# Antibody Fv designs against an HTH arsR-type domain-containing protein

Target sequence: MPIIEELAAAVSLFHSLADPSRLLILRRLGQSEARVRDLTDELGLAQSTVSEHVACLRDCGLVTARAEGRQNFYSVATPEVLDVLESAQQLLASTGHKVDLCTTYGSQTR

Starting Fv, numbered sequentially along each chain: VH: EVTLKESGPALVKPTQTLTLTCTFSGFSLSTFGEVVGWIRQPPGKALEWLANIDSNDLKVYNPSLKNRLTISKDTSKNQVVLTMTNMDPVDTATYYCARITRFAFAVWGQGTMVTVSS VL: DIQMTQSPSSLSASVGDRVTITCLASEDILKHLAWYQQKPGKAPKLLIYAADYLQSGVPSRFSGSGSGTDYTLTISSLQPEDFATYYCQQSLSGPWTFGGGTKVEIK

A model of the two together, with the target as the first chain:
Amino acid sequence: MPIIEELAAAVSLFHSLADPSRLLILRRLGQSEARVRDLTDELGLAQSTVSEHVACLRDCGLVTARAEGRQNFYSVATPEVLDVLESAQQLLASTGHKVDLCTTYGSQTR
Amino acid sequence: EVTLKESGPALVKPTQTLTLTCTFSGFSLSTFGEVVGWIRQPPGKALEWLANIDSNDLKVYNPSLKNRLTISKDTSKNQVVLTMTNMDPVDTATYYCARITRFAFAVWGQGTMVTVSS
Amino acid sequence: DIQMTQSPSSLSASVGDRVTITCLASEDILKHLAWYQQKPGKAPKLLIYAADYLQSGVPSRFSGSGSGTDYTLTISSLQPEDFATYYCQQSLSGPWTFGGGTKVEIK
């Protein structure tokens, strides 16, 4: 397989993580499983927002669901997901959060 | 190097409130994704989870003890504080704090023994 | 609440033996399982996380396996320093619960 296709998958992975609400949800799920209602209550997010983000994370293979009656309990699919988040935090610390001041991608450009 | 250390009273009378402090180094609760938890172990018995707190002040408690527990943090001092009300002799245990990573208590403090008796 | 049942509660084995300890969850825990070693008077030490990931600094003679409700800790060649009590713990659903422990004695 061409290396270009491997890079496209990596770009898609980073796109799946490029949302503050999804990052909060993923971090909370790193502690233990949760229902949508638990996430809305604990994170202060709207139910429709949580439902959409969890569905996206599930479709991307980052989160799995366990059915119990009429409710679904979501959890992080594999510990490597948390390793990516930890590595990103270490990178931010190492670069002094300079990406946030970047003229192309920084928060001031939005 | 990550280290944690528990401090608090060794002896508490029944009905009194226990306050334990976890002081840690090598990481900060101002850092996204960091979690500290409390676990206890009665002499000769199994471990029991009590509570967690994370960098966003998200708190999770053992439901059987929720009415008696309060967890808080002081990020500037690298401290987590656990308060447990209405102590009883059955609460006699070694109390541990621990850093949680990858769904597990990855680094533990040495523990502090708390005896509850008249 | 998810209950964790460990077996055996204790065992004796010789140096060099292969030792297995089992942990049964009351419901599927999706590999959210950890193994800890605890020596008398000491805090527990993490050995295995996420069912089969070896914690940094832990000797390779320790390994974990399993899925669903059934999990196993294996010590491939028991050493004298492996005398300890071993605990499993699930982290899928709160309250996080521990097994009752398995005491390993070296003869």

All interfaces here are computer models, and every effect on binding is predicted from them rather than measured.

## The contacts along the target's helices

Heavy-chain R102H makes the starting Fv a poorer predicted binder. Arg102 forms salt bridges with the target's Asp83 and Glu86, while the histidine design cannot be placed reliably on the target. Histidine is shorter and mostly neutral, so it probably serves this acidic patch less well.

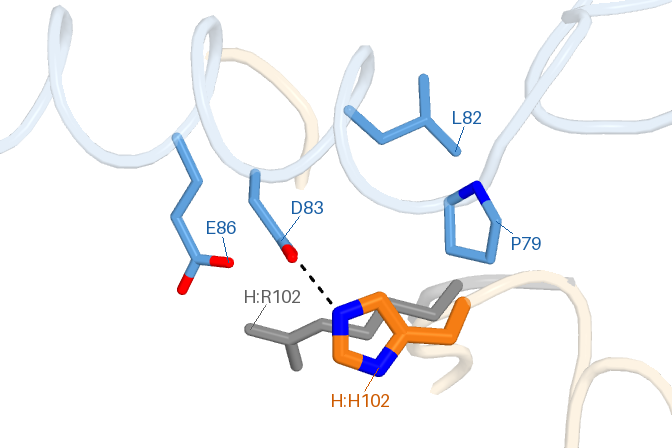
Heavy-chain R102H near target Asp83 and Glu86, with the old side chain gray, the new one orange and target residues blue. These views use one predicted model apiece and draw its polar contacts as dashes; a bond that most other predictions lack is treated as absent in the text.

With heavy-chain F32W, predicted binding is about the same. Phe32 rests against target Arg27, and tryptophan also reaches target Leu23. The larger ring seems to fit without adding much, so the parent sequence, the best design so far, keeps phenylalanine.

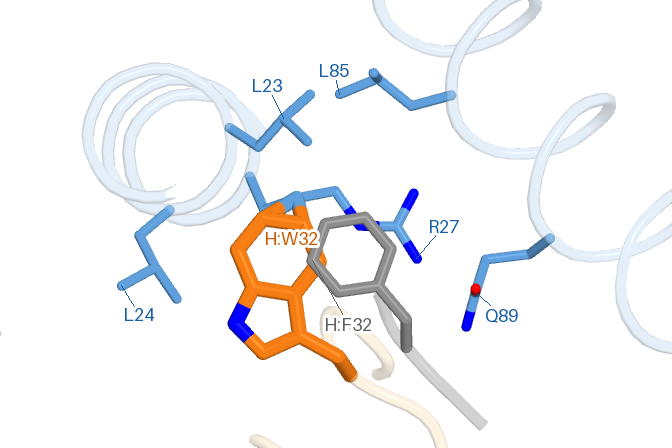
Heavy-chain F32W beside target Leu23, Leu24 and Arg27.

The light-chain Y53F design is predicted to bind worse. Tyr53 lies against the target's Pro79 and Glu80 and hydrogen-bonds to the glutamate. Phenylalanine lacks only the hydroxyl, which suggests that this bond matters, although the new complex is too uncertain to inspect.

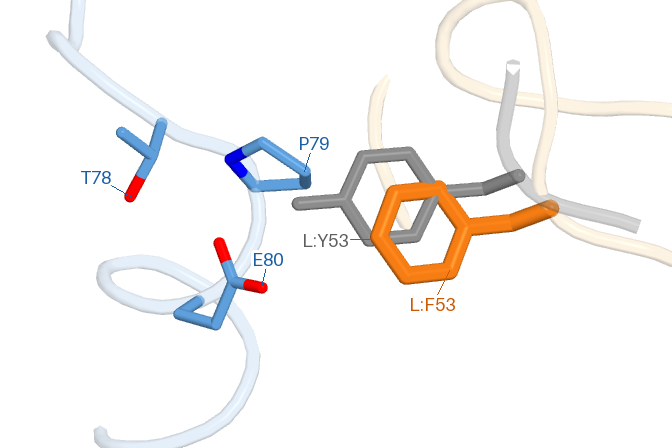
Light-chain Y53F beside target Pro79 and Glu80.

Heavy-chain V35L gives a poorer predicted binder. Valine contacts target Gln31, and with leucine the Fv has no dependable modelled position. The longer side chain may crowd the space around the glutamine.

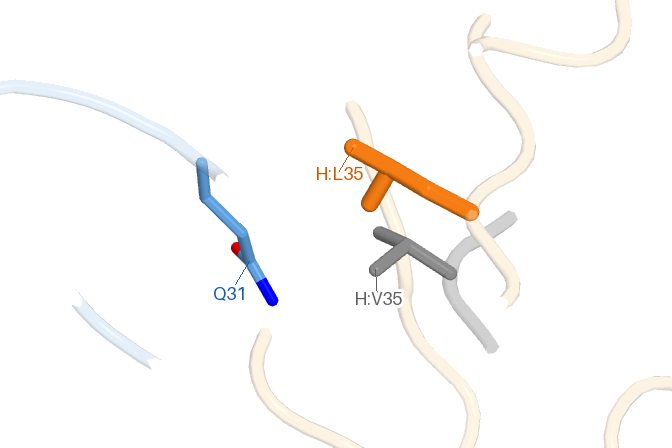
Heavy-chain V35L next to target Gln31.

## Around the target's Gln31, Glu33 and Glu86

Light-chain W96Y is predicted to bind better and enters the parent sequence. Both rings sit against target Gln31 and hydrogen-bond to its backbone, so the contacts do not explain the gain. The smaller ring may simply fit more comfortably.

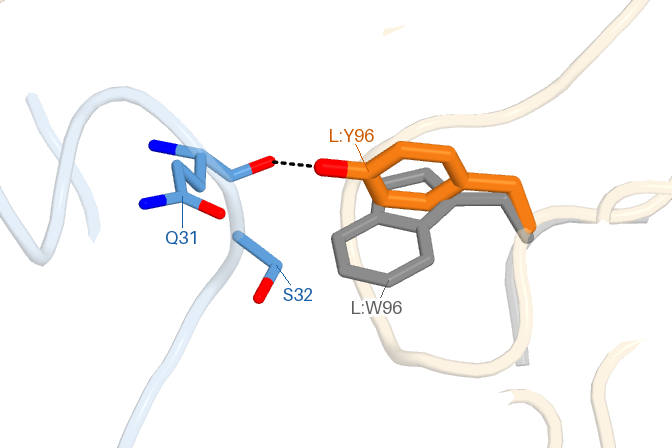
Light-chain W96Y with target Gln31 and Ser32.

Light-chain L92Y/S93G produces a far poorer predicted binder. In the parent sequence both residues touch target Glu33, with Leu92 making a backbone-to-backbone hydrogen bond and Ser93 also hydrogen-bonding to it. The new design has no trustworthy placement. A bulky ring, a missing hydroxyl or a more flexible loop could each be responsible.

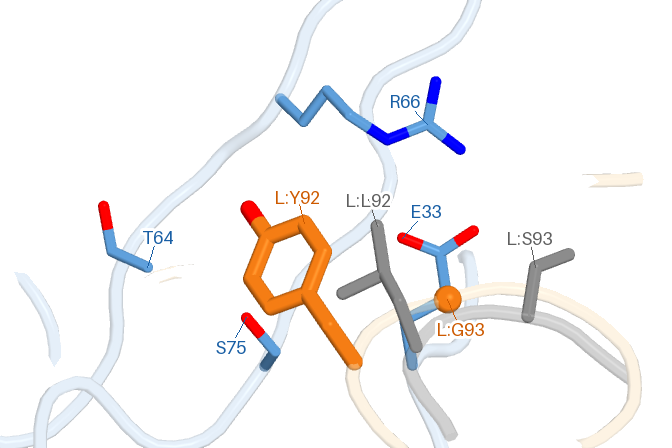
Light-chain L92Y/S93G near target Glu33, Arg66 and Ser75.

Heavy-chain G33L/T101K is a better predicted binder, and both changes are carried forward. Gly33 only grazes target Arg27, whereas leucine settles against the target's Arg27, Leu85 and Glu86. Lys101 turns threonine's marginal contact with Glu86 into a salt bridge, and the backbone of heavy-chain Phe32 gains a hydrogen bond to Arg27. Filling space and pairing charges both plausibly help, but their shares cannot be separated.

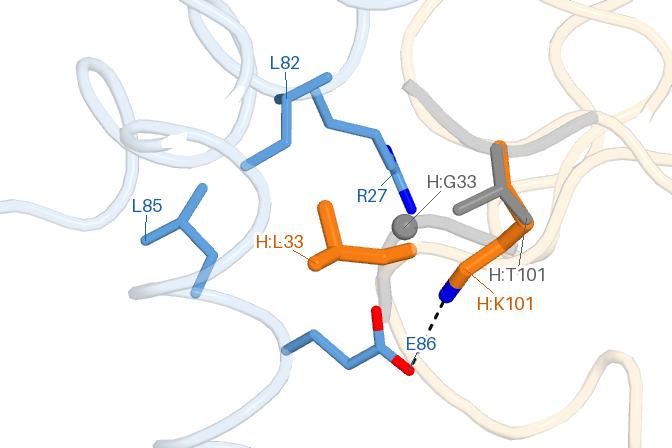
Heavy-chain G33L/T101K with target Arg27, Leu85 and Glu86.

With light-chain L92A, the Fv is predicted to bind far worse. Alanine hardly reaches target Glu33, and the backbone hydrogen bond disappears. Contacts also shift elsewhere: heavy-chain Phe32, for example, trades the target's Leu23 and Leu24 for Leu85. Leucine's bulk may hold the loop where its backbone can pair with the target.

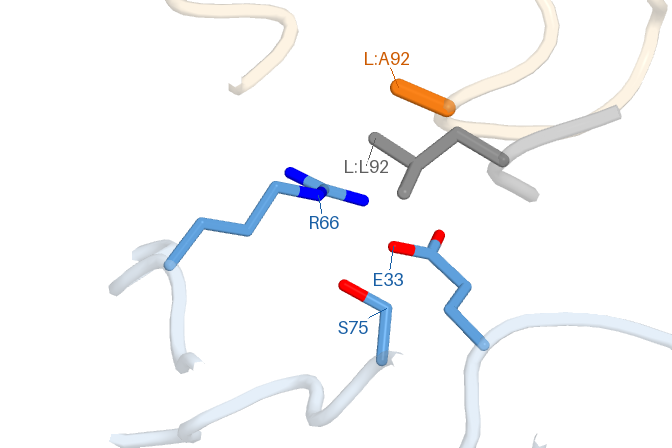
Light-chain L92A near target Glu33, Arg66 and Ser75.

Combining heavy-chain L33W with light-chain L92D gives a far poorer predicted binder. Trp33 keeps leucine's contacts with target Arg27 and Leu85 but loses Glu86. Asp92 retains the backbone bond and adds a salt bridge to target Arg66 and a hydrogen bond to target Ser75, yet puts a negative charge near target Glu33. That repulsion, the tryptophan's bulk or both may outweigh the new bonds.

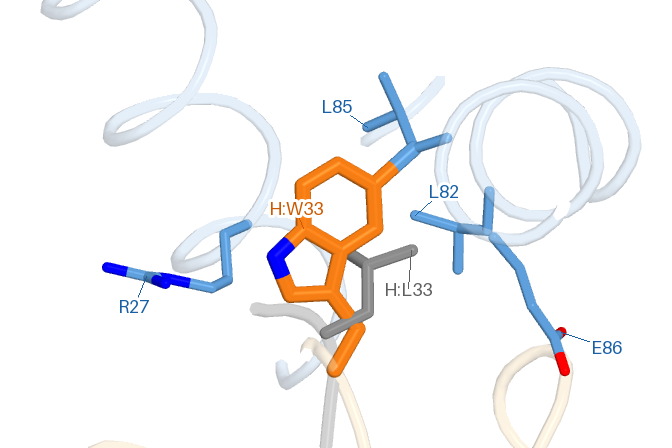
Heavy-chain L33W among target Arg27, Leu85 and Glu86.

Light-chain L92M/Y96G is predicted to bind worse. Methionine preserves the interactions with target Glu33 and extends to the target's Arg66 and Ser75. Glycine gives up tyrosine's packing and hydrogen bond at target Gln31. The missing ring is the likelier cause, though neither change is tested alone.

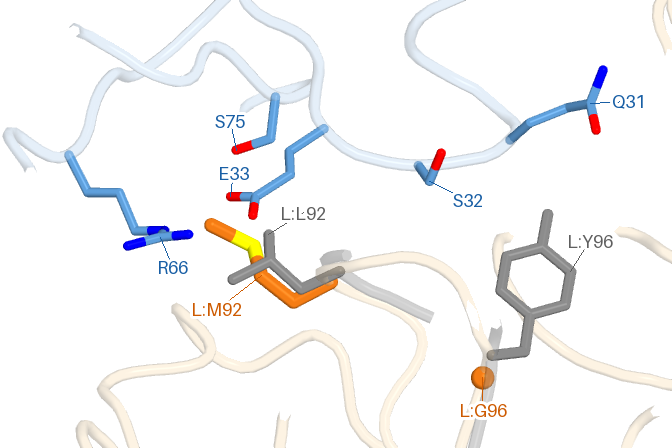
Light-chain L92M/Y96G with target Gln31, Glu33, Arg66 and Ser75.

## The Pro79 patch and the target's Ser32–Glu33 loop

Light-chain Y53L makes a poorer predicted binder. Leucine only brushes target Pro79 and loses tyrosine's packing and hydrogen bond with target Glu80. Taken with the phenylalanine design, this suggests that the site favors a hydroxyl held out on a long, flat side chain.

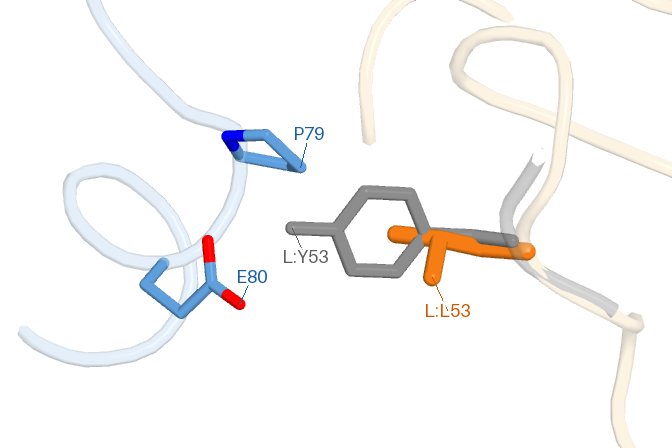
Light-chain Y53L beside target Pro79 and Glu80.

The design with light-chain S91G is predicted to bind worse. Neither residue makes much contact with the target's Gln31 or Ser32, so the effect is probably indirect. Heavy-chain Phe103 loses touch with target Thr78 and Pro79, hinting that the serine helps support neighboring loops.

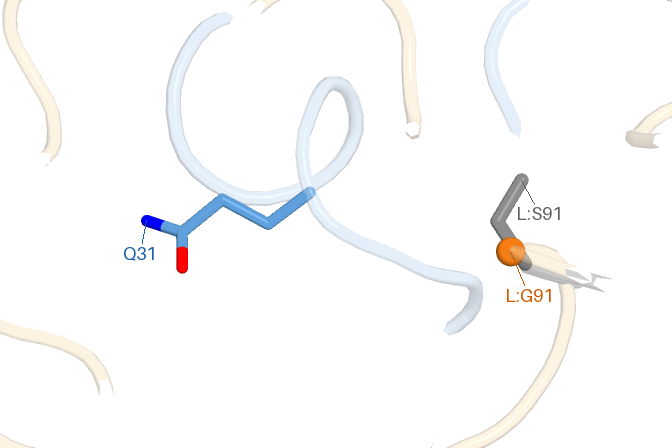
Light-chain S91G near target Gln31.

Heavy-chain D54H together with light-chain L92E is a far poorer predicted binder. In the parent sequence, Asp54 forms a salt bridge with target Arg27 and Leu92 pairs with target Glu33. The new complex is not modelled reliably, but histidine would remove a favorable charge while glutamate could repel Glu33. Either might account for the drop.

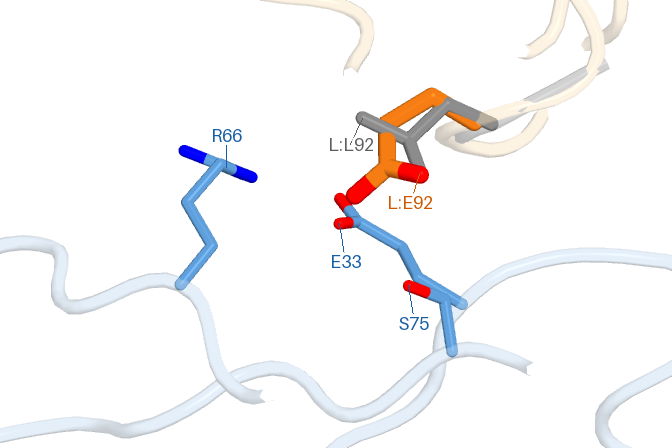
Light-chain L92E, laid onto the parent sequence's pose, near target Glu33, Arg66 and Ser75.

Pairing heavy-chain F103W with light-chain H32R yields a design predicted to bind far worse. Trp103 covers the same target residues as phenylalanine (Gly30, Val76, Thr78, Pro79 and Leu82) and hydrogen-bonds to the Gly30 backbone. Arg32 bonds to target Ser75 and the Val76 backbone, where histidine makes scant contact. However, light-chain Ala50 leaves Pro79, light-chain Ser93 loses its bond to target Glu33, and heavy-chain Phe32 leaves target Leu24. The larger side chains may gain local bonds at the expense of the overall fit.

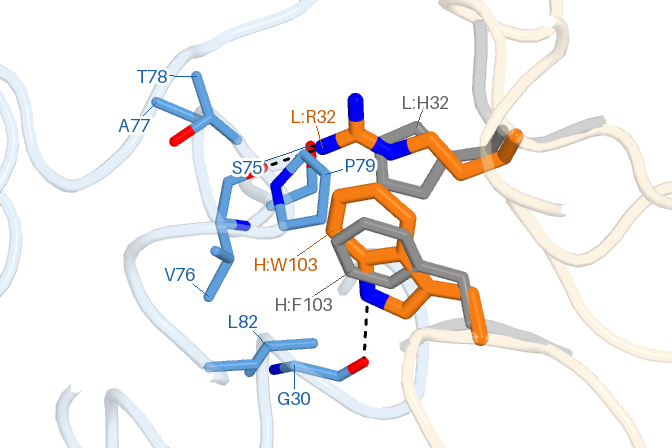
Heavy-chain F103W and light-chain H32R with target Gly30, Ser75, Val76 and Pro79.

Heavy-chain F103M leaves predicted binding essentially unchanged, and the parent sequence keeps phenylalanine. Of the ring's target contacts, methionine retains only Gly30 and Leu82. Meanwhile, heavy-chain Asp54 exchanges its salt bridge with target Arg27 for a hydrogen bond to target Gln31. A flexible hydrophobic side chain appears sufficient at position 103.

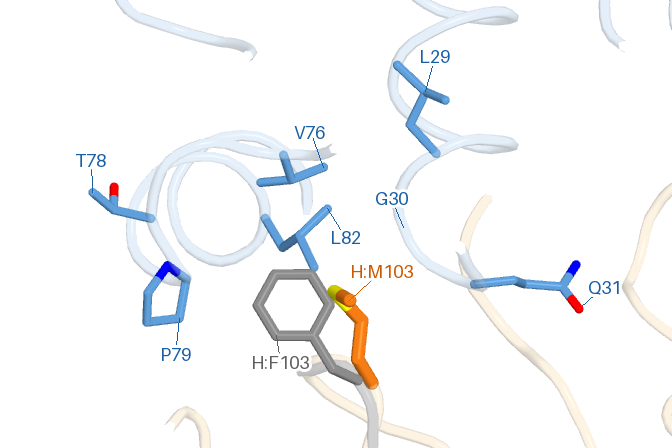
Heavy-chain F103M among target Gly30, Val76, Pro79 and Leu82.

## Light-chain CDR3 at the target's Gln31 and Ser32

Light-chain G94F gives a better predicted binder and joins the parent sequence. Glycine scarcely meets target Ser32, whereas phenylalanine lies against both Gln31 and Ser32. Heavy-chain Asp54 gains a hydrogen bond to Gln31, while heavy-chain Ser55 and Leu58 lose contacts with target Arg27 and Arg28, respectively. The ring probably helps by covering surface that glycine leaves open.

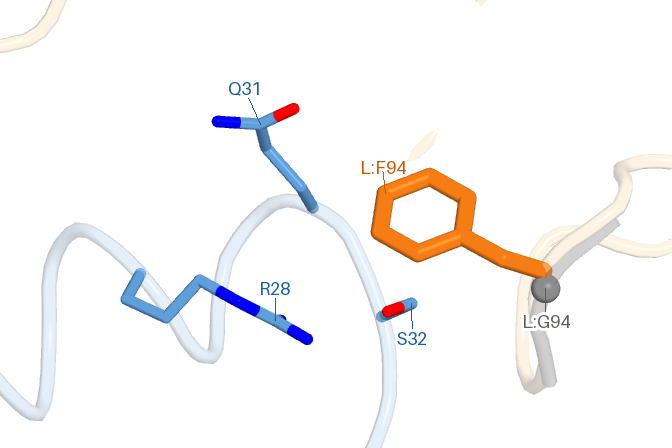
Light-chain G94F with target Arg28, Gln31 and Ser32.

Light-chain F94L/Y96W is predicted to bind worse. Leu94 touches target Ser32 but no longer Gln31, while Trp96 makes the same contacts as tyrosine. Heavy-chain Phe103 also loses target Thr78. The earlier comparison at position 96 favors tyrosine, so both changes may contribute.

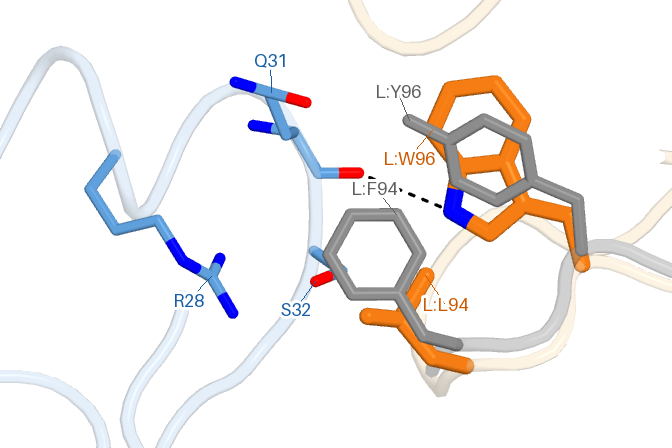
Light-chain F94L/Y96W with target Arg28, Gln31 and Ser32.

## The whole interface

The best design overall carries heavy-chain G33L/T101K and light-chain G94F/W96Y. It is predicted to bind far better than the starting Fv, and its interface is modelled with moderate confidence.

Final sequence: VH: EVTLKESGPALVKPTQTLTLTCTFSGFSLSTFLEVVGWIRQPPGKALEWLANIDSNDLKVYNPSLKNRLTISKDTSKNQVVLTMTNMDPVDTATYYCARIKRFAFAVWGQGTMVTVSS VL: DIQMTQSPSSLSASVGDRVTITCLASEDILKHLAWYQQKPGKAPKLLIYAADYLQSGVPSRFSGSGSGTDYTLTISSLQPEDFATYYCQQSLSFPYTFGGGTKVEIK

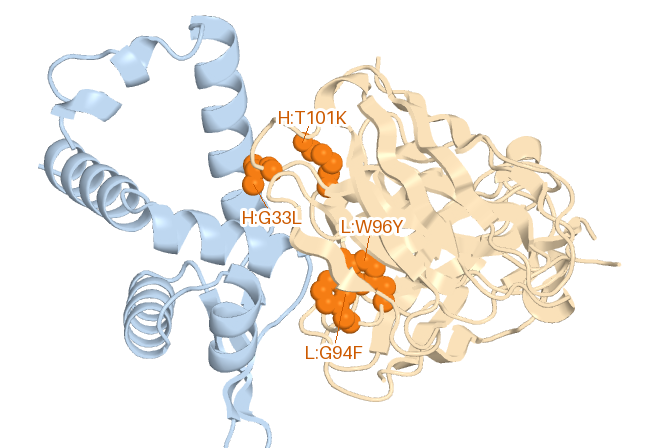
The final complex, with the target pale blue, the Fv pale orange and side chains that differ from the start as orange spheres.

On the heavy chain, the predictions favor long, positive side chains, Lys101 and Arg102, facing the target's Glu86 and Asp83, and Leu33 against its Arg27 and Leu85. Leu33 and Lys101 are supported only as a pair. Position 32 accepts phenylalanine or tryptophan, and position 103 phenylalanine or methionine. Compact Val35 suits target Gln31, and Asp54 bonds to both that glutamine and Arg27.

On the light chain, they favor aromatic Phe94 and Tyr96 around target Gln31, Leu92 with its backbone paired to target Glu33, and Tyr53 with its hydroxyl at target Glu80.

They argue against histidine at heavy-chain 102, leucine at heavy-chain 35, glycine at light-chain 91 and alanine at light-chain 92. On the weaker evidence of combined changes, they also disfavor acids at light-chain 92, glycine at light-chain 93 or 96, and added bulk at heavy-chain 33 and 103 or light-chain 32 and 92. Extra hydrogen bonds alone do not ensure a better predicted binder, particularly when contacts elsewhere are lost.